Researcher: The target is a DUF3299 domain-containing protein from Alteromonadales: MHKPVKHTPDINFKSIEWIDLIPKNDLDALLNPPDYIAEIKDGSIEDQMESQIQNAISAANDDRYQQALVSINVIPEMDKQAVKIPGFIVPLEFNEDETVTQFFLVPYFGACIHQPPPPPNQIIFVNYPKGLLLESLYNPFGISGVLSTSVIQNDMATAAYTMEVLHYEIYTE

The starting nanobody, numbered sequentially along its chain, is: QVQLQESGGGLVQPGGSLRLSCAASGTISFFLKAGWYRQAPGKERELVASILGLSKTKYAESVEGRFTISRDNVKNTLYLQMNSLKPEDTAMYYCRDRLLDSWGQGTQVTVSS

Folding the sequences together gives this model.
């Protein structure tokens, strides 16, 4: 006779990294930040023409870089995927017992706190009514759940992904 | 390292008002789990008002209805608006960010006739 089967089989979460969430063209733009040419030596003849060409190149690169910093472009294949991703928690709402019920998951400590927010495709909004115990912003977490491509914006940042969390743990690796 | 600096304290008559400010430096902080505490001479430090997340606030019973905690994310500042001040409100007032585990240096509030 068959033994009773547990009603909740294990979900196999695919471990991903934040780079898996950013489209190639946005990543390329972020990897080529604008150079400031303000320290160029002052020449006269061809230096002024060369400087104008460099200014135009720097302006074009700055435009692509600035667009990537606020990009909501996503990887469509990540929608509705069961994933695990490491990150840091920026709490937004709390239960009465002071557990976190809404937060942004971000790729590095200090995002949205010490530094401006990451691009929207590098932020995940999480609604977790059960509450997550957060004792310090310095604690890294591994967050496992179902990722979705949707945009959430508030005063702190814009996220291009959301997640329904199924499991969390302090990330000790 | 975050540093918190209070300001806005001083001497005020009963019934008066003061607005305390707590500025954070060295960080972009939204005071997501933060509060104001006070300590009168010879007494223990007590919670006056707290803010949790984007919207939740709590107040000590002795100040509810008179004090309002708020924050300004653009200025990176936590506020305590204190109205209808009483002599019992005389204390050193401290701000605290509980997620960064940081205290300010304090600002004195004295309510005296």
């Amino acid at each position: 006779m068959h033994k009773p089967v547990k009603h909740t089989p294990d979900i196999n979460f695919k471990s991903i990294e934040w780079i898996d969430l950013i489209p190639k063209n946005d990543l390329d733009a972020l990897l080529n930040p604008p150079d400031y040419i303000a320290e160029i030596k002052d020449g006269s003849i061809e230096d002024q023409m060369e400087s104008q060409i460099q200014n135009a190149i720097s302006a074009a690169n700055d435009d692509r870089y600035q667009q990537a910093l606020v990009s909501i472009n996503v990887i469509p294949e990540m929608d509705k995927q069961a994933v695990k991703i490491p990150g840091f928690i920026v709490p937004l709402e709390f239960n009465e017992d002071e557990t976190v019920t809404q937060f942004f998951l971000v790729p590095y400590f200090g995002a949205c706190i010490h530094q401006p927010p990451p691009p929207p495709n590098q932020i995940i909004f999480v609604n977790y009514p059960k509450g997550l115990l957060l004792e310090s912003l310095y604690n890294p977490f591994g967050i496992s759940g179902v990722l979705s491509t949707s945009v959430i914006q508030n005063d702190m940042a814009t996220a291009a992904y959301t997640m329904e969390v199924l499991h969390y743990e302090i990330y000790t690796e | 390292q975050v540093q918190l600096q209070e300001s806005g304290g001083g001497l005020v008559q009963p019934g008066g008002s003061l607005r305390l400010s707590c500025a954070a430096s060295g960080t972009i902080s939204f005071f997501l789990k933060a509060g104001w505490y006070r300590q009168a001479p010879g007494k223990e430090r007590e919670l006056v008002a707290s803010i949790l997340g984007l919207s939740k606030t709590k107040y000590a019973e002795s100040v509810e209805g008179r004090f309002t905690i708020s924050r300004d994310n653009v200025k990176n500042t936590l506020y305590l608006q204190m109205n209808s001040l009483k002599p019992e409100d005389t204390a050193m007032y401290y701000c605290r960010d509980r997620l960064l585990d940081s205290w300010g240096q304090g600002t004195q509030v004295t309510v005296s006739s």

Modeller: All structures and effects on binding here are computed estimates, untested by experiment.

Researcher: In the binder's CDR2, L52 rests against target F94, while L54 contacts target L92 and shares a backbone hydrogen bond with it. What does L52P/L54F do?

Modeller: It is predicted to be harmful, so the starting design remains the incumbent. No reliable pose emerges. Proline may distort the loop, but neither edit is tested alone.

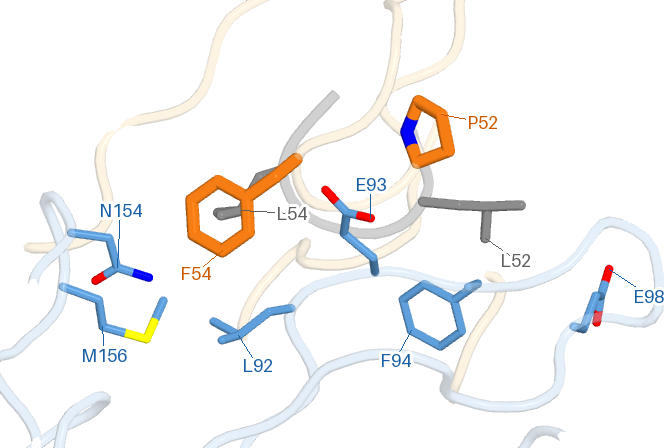
L52P/L54F near target L92 and F94, with old side chains gray, new ones orange and target residues blue. Only one of the repeated predictions is pictured each time, with dashes for its possible hydrogen bonds; a bond that most other predictions lack is treated as absent in the text.

Researcher: And S55G/L99E? S55 hydrogen-bonds to target E93, and L99 in CDR3 lies against target P91 and L137.

Modeller: The pair is computed to be unfavorable and is dropped. Its placement is uncertain, though glycine removes a hydrogen-bonding group and glutamate probably suits that nonpolar patch poorly.

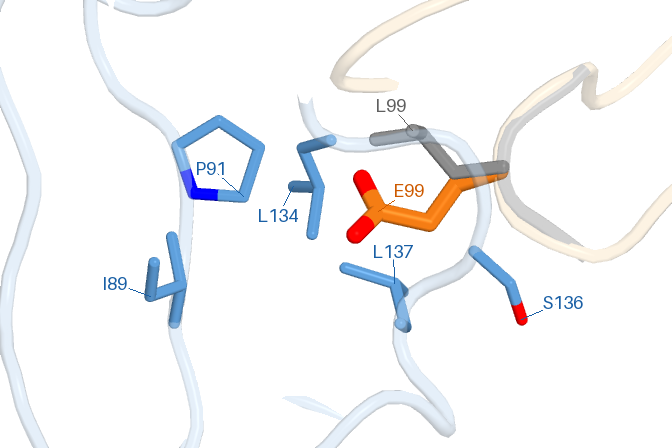
L99E laid onto the earlier pose, near target P91 and L137.

Researcher: F30 in CDR1 contacts target M156, and K56 in CDR2 grazes target F94. How does F30S/K56R fare?

Modeller: It is predicted to be very helpful and becomes the incumbent. S30 has no steady contact, while R56 hydrogen-bonds to the target's F94 backbone and lies along N95 and E96. Arginine's broad, donor-rich tip may explain the gain, although removing the phenylalanine could also contribute.

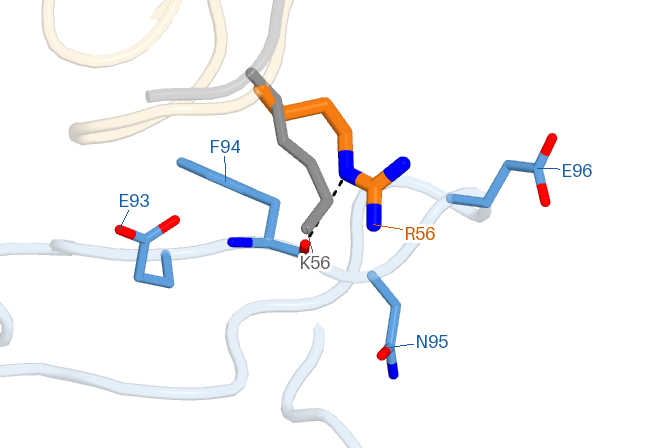
K56R beside target F94, N95 and E96.

Researcher: What about K33T/G53S? K33 in CDR1 touches target F94 and forms a salt bridge with target E98. G53 in CDR2 just brushes target L92, E93 and F94.

Modeller: This variant is computed to be strongly unfavorable, and the incumbent stays. It has no dependable pose. Threonine cannot keep the salt bridge, and serine may crowd the target strand.

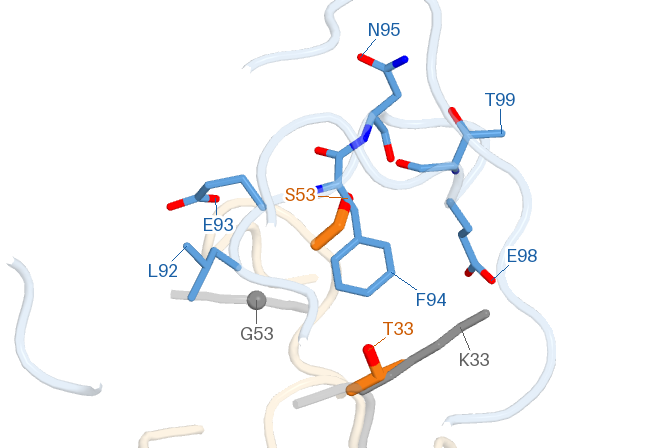
K33T/G53S laid onto the earlier pose, near target L92, F94 and E98.

Researcher: G53K/K58H changes that glycine along with K58 in CDR2, which hydrogen-bonds to the target's E96 backbone. What happens?

Modeller: It is set aside, being predicted to be very harmful. The binding arrangement is unresolved. Lysine may not fit where glycine sits, and the shorter histidine may not reach target E96.

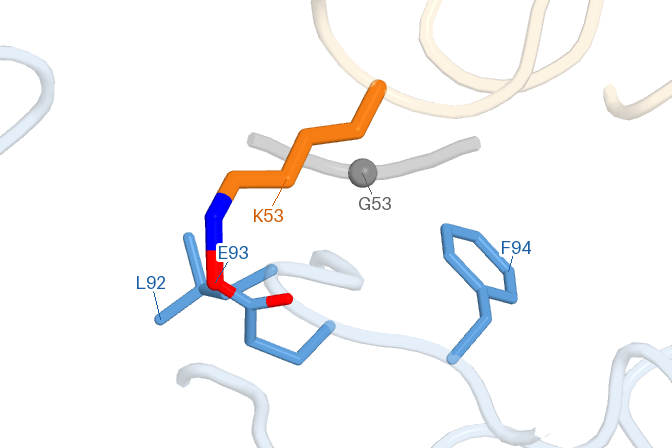
G53K beside target L92, E93 and F94.

Researcher: S29 in CDR1 hydrogen-bonds to the target's C112 backbone and pairs backbone to backbone with target I113. What comes of S29W?

Modeller: This single edit is computed to be strongly favorable and is carried forward. W29 gives up the bond to target C112, keeps the backbone pairing, and presses against target I113, D155 and M156. Its large ring probably buries nonpolar surface that serine cannot cover.

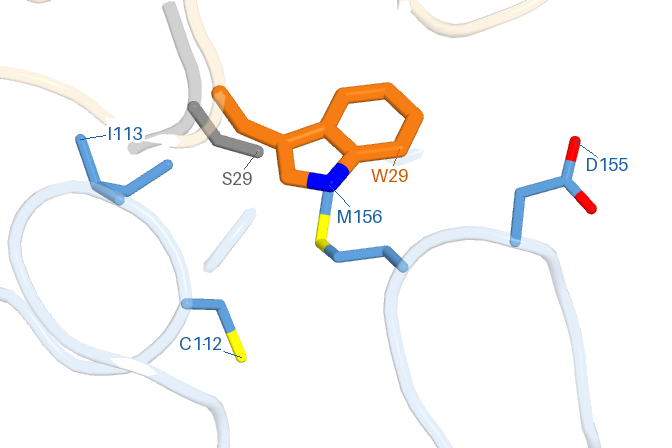
S29W among target C112, I113, D155 and M156.

Researcher: Binder K58 now has a salt bridge to target E98 as well as its bond to the E96 backbone. Does K58R matter?

Modeller: It is predicted to be harmless but no gain, so lysine stays. Arginine makes both interactions too, suggesting that either long, positive side chain serves.

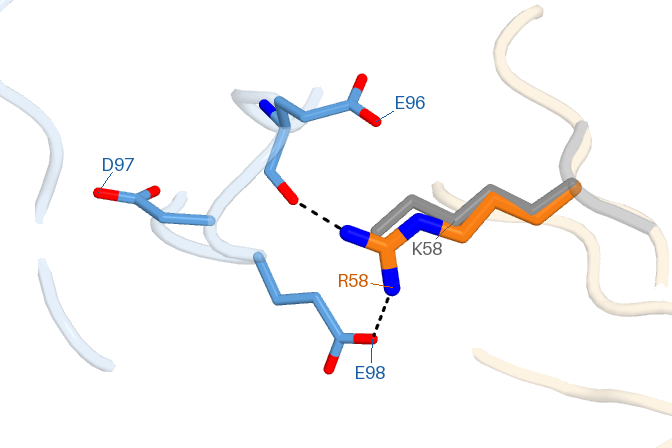
K58R near target E96 and E98.

Researcher: How about I28V/W29A in CDR1? Both residues pair with the target's I113 backbone. I28 also contacts target H114, Q115 and P116, while W29 covers target I113, D155 and M156.

Modeller: The combination is predicted to be harmful and is not kept. V28 touches target I113 and H114, but A29 has no lasting contact. Other contacts rearrange: binder S30 reaches target I113, while binder L32 leaves target M156. Losing the ring is a likely cause, though valine may share the cost.

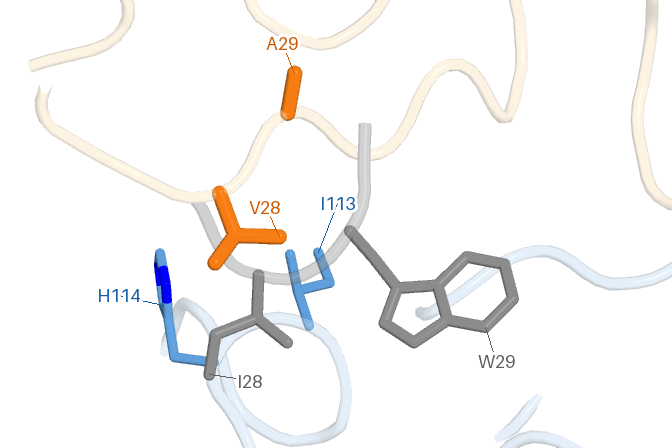
I28V/W29A near target I113 and H114, with the old binder laid onto the new pose.

Researcher: Binder L52 sits against target F94 and E98, and S55 still bonds to target E93. What does L52V/S55I give?

Modeller: It is computed to be highly unfavorable, leaving the incumbent in place. No trustworthy pose results. Valine may be too short for its patch, and isoleucine's side chain cannot hydrogen-bond.

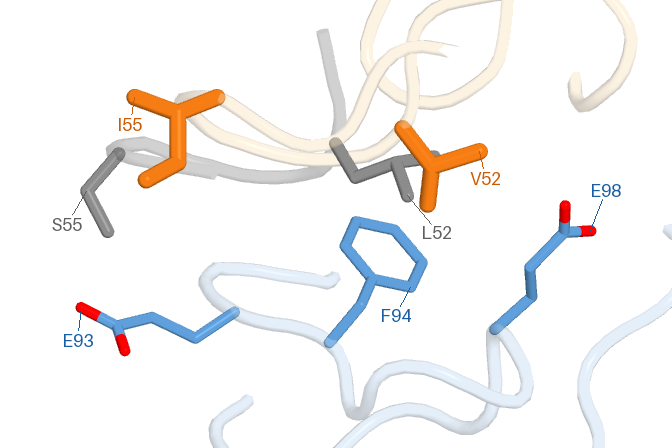
L52V/S55I beside target E93, F94 and E98.

Researcher: And L32T, where the CDR1 leucine contacts target P91 and M156?

Modeller: That is predicted to be neutral, and leucine is retained. Threonine touches the same residues, but the pose shifts. Binder W29 gains target V90, for example, while binder I28 loses its backbone bond to target I113. Such changes may cancel out.

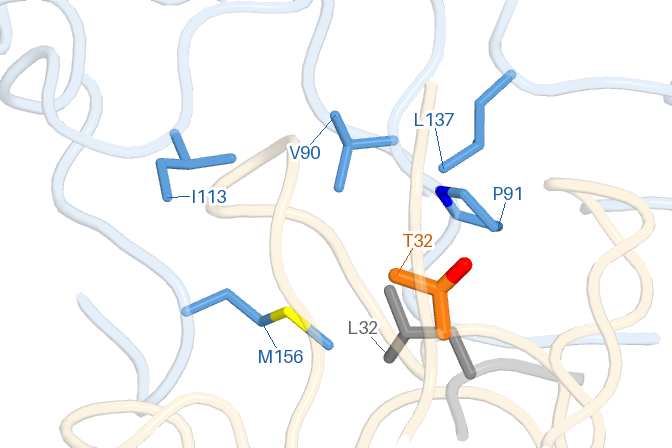
L32T near target V90, P91 and M156.

Researcher: S55L/K58G replaces the serine bonded to target E93 and the lysine that holds target E96 and E98. What is the result?

Modeller: It is computed to be unfavorable and is discarded. L55 only skims target E93, and G58 makes no stable contact. Binder R56 also loses its packing with target E96, as does binder L100 with target L137. The missing polar interactions plausibly account for the decline.

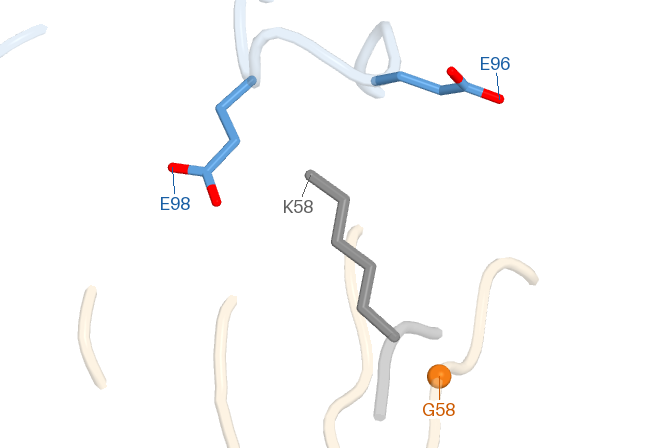
K58G near target E96 and E98.

Researcher: What of G53Y/S55N, at the glycine that lightly touches target L92 through F94 and the serine bonded to target E93?

Modeller: Together they are predicted to be very harmful, so the incumbent stands. The binder cannot be placed with confidence. As with serine and lysine at binder position 53, lack of room is plausible, but each comes with a second edit.

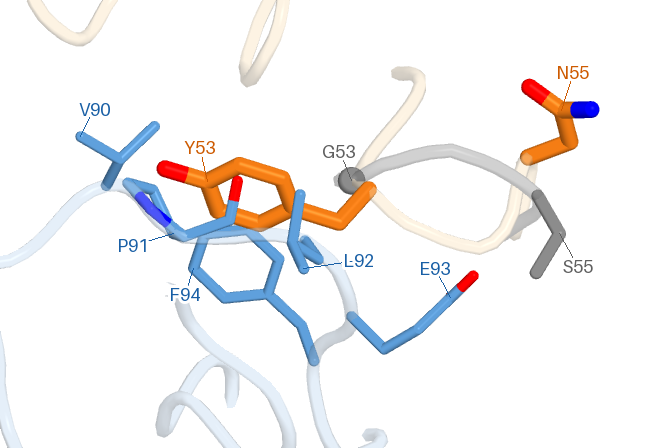
G53Y/S55N laid onto the earlier pose, near target L92, E93 and F94.

Researcher: Consider L52I/R56G. L52 contacts target F94 and E98, while R56 bonds to the target's F94 backbone and touches N95 and E96.

Modeller: This pair is computed to be strongly unfavorable and is left behind. I52 keeps leucine's partners, but G56 has no steady contact, and the hydrogen bonds from binder S55 and K58 to target E93 and E96 disappear. Arginine may anchor the loop where glycine loosens it, though isoleucine could also contribute.

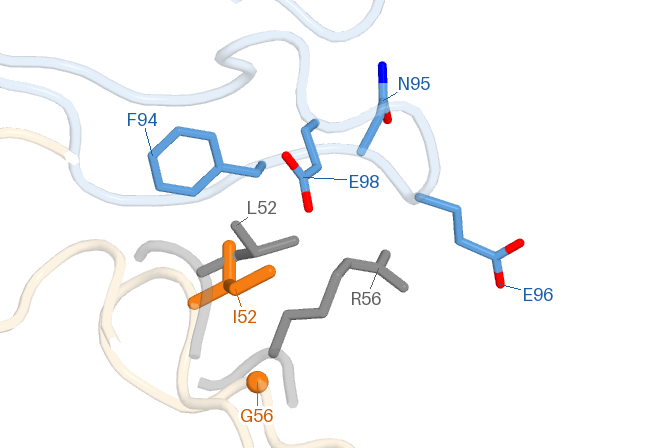
L52I/R56G beside target F94, N95, E96 and E98.

Researcher: L52A/L100F changes that same leucine plus L100 in CDR3, which contacts target I113 and L137. How does it compare?

Modeller: It is predicted to be very harmful and is not adopted. F100 adds target H114, but A52 retains only target F94. Binder L54 stops packing against target L92, and binder S55 loses its bond to target E93. Shrinking position 52 may unsettle CDR2, although the edits are not separated.

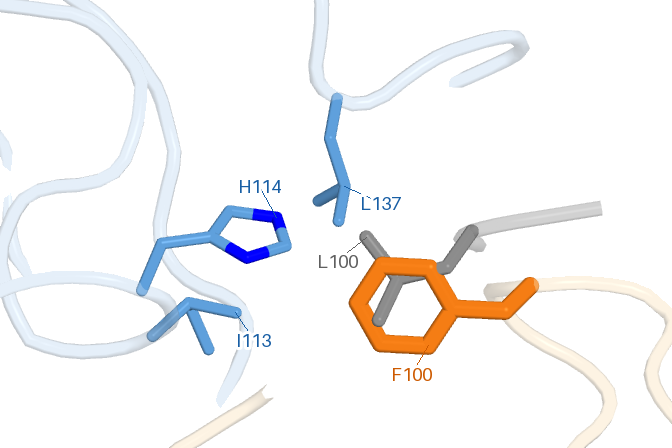
L100F near target I113, H114 and L137.

Researcher: And L54F/S55N? L54 has its packing and backbone bond with target L92, and S55 its bond to target E93.

Modeller: The variant is predicted to be helpful and becomes the incumbent. F54 keeps both interactions and reaches target M156. N55 rests against target E93 and bonds to the target's F94 backbone. Binder R56 adds a bond to the target's N95 backbone, while binder G26 loses one to target H114. Wider nonpolar contact and the new bonds may both help. Each edit also appears in an earlier losing pair, which casts suspicion on their partners, L52P and G53Y.

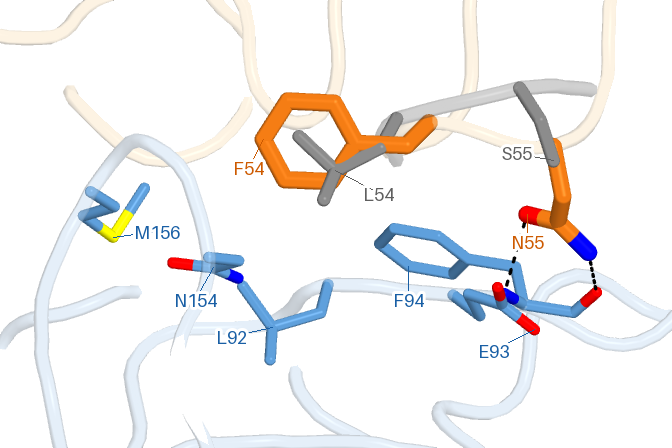
L54F/S55N beside target L92, E93, F94 and M156.

Researcher: Which design is best overall?

Modeller: The one carrying S29W/F30S/L54F/S55N/K56R, computed to be far more favorable than the start, with a confidently predicted interface: QVQLQESGGGLVQPGGSLRLSCAASGTIWSFLKAGWYRQAPGKERELVASILGFNRTKYAESVEGRFTISRDNVKNTLYLQMNSLKPEDTAMYYCRDRLLDSWGQGTQVTVSS

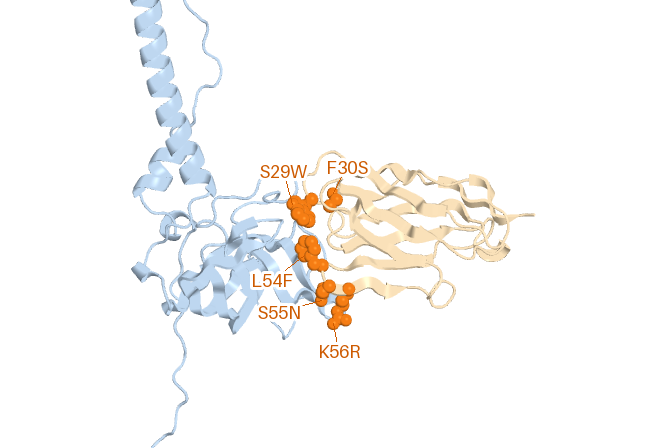
The final complex, with the target pale blue, the binder pale orange and side chains that differ from the start as orange spheres.

Researcher: What does this target want from a binder?

Modeller: In CDR1, the predictions favor a large aromatic at 29 against target I113 and M156, with positions 28 and 29 pairing with the target backbone. In CDR2, they favor leucine at 52 against target F94, and phenylalanine at 54 together with asparagine at 55 along target L92 to F94. Arginine at 56 supplies hydrogen bonds to the target backbone.

Binder K33, K58 and R98 offer positive charge to target E98, while binder L99 and L100 cover the nonpolar patch around target L137. Arginine at 58 and threonine at 32 appear tolerated.

The predictions argue against adding a side chain at binder position 53, replacing leucine 52, making 55 hydrophobic, shrinking 29 or 56, removing the charge at 33 or 58, or putting an acid at 99. These cautions come from paired edits, so each position's share remains an inference.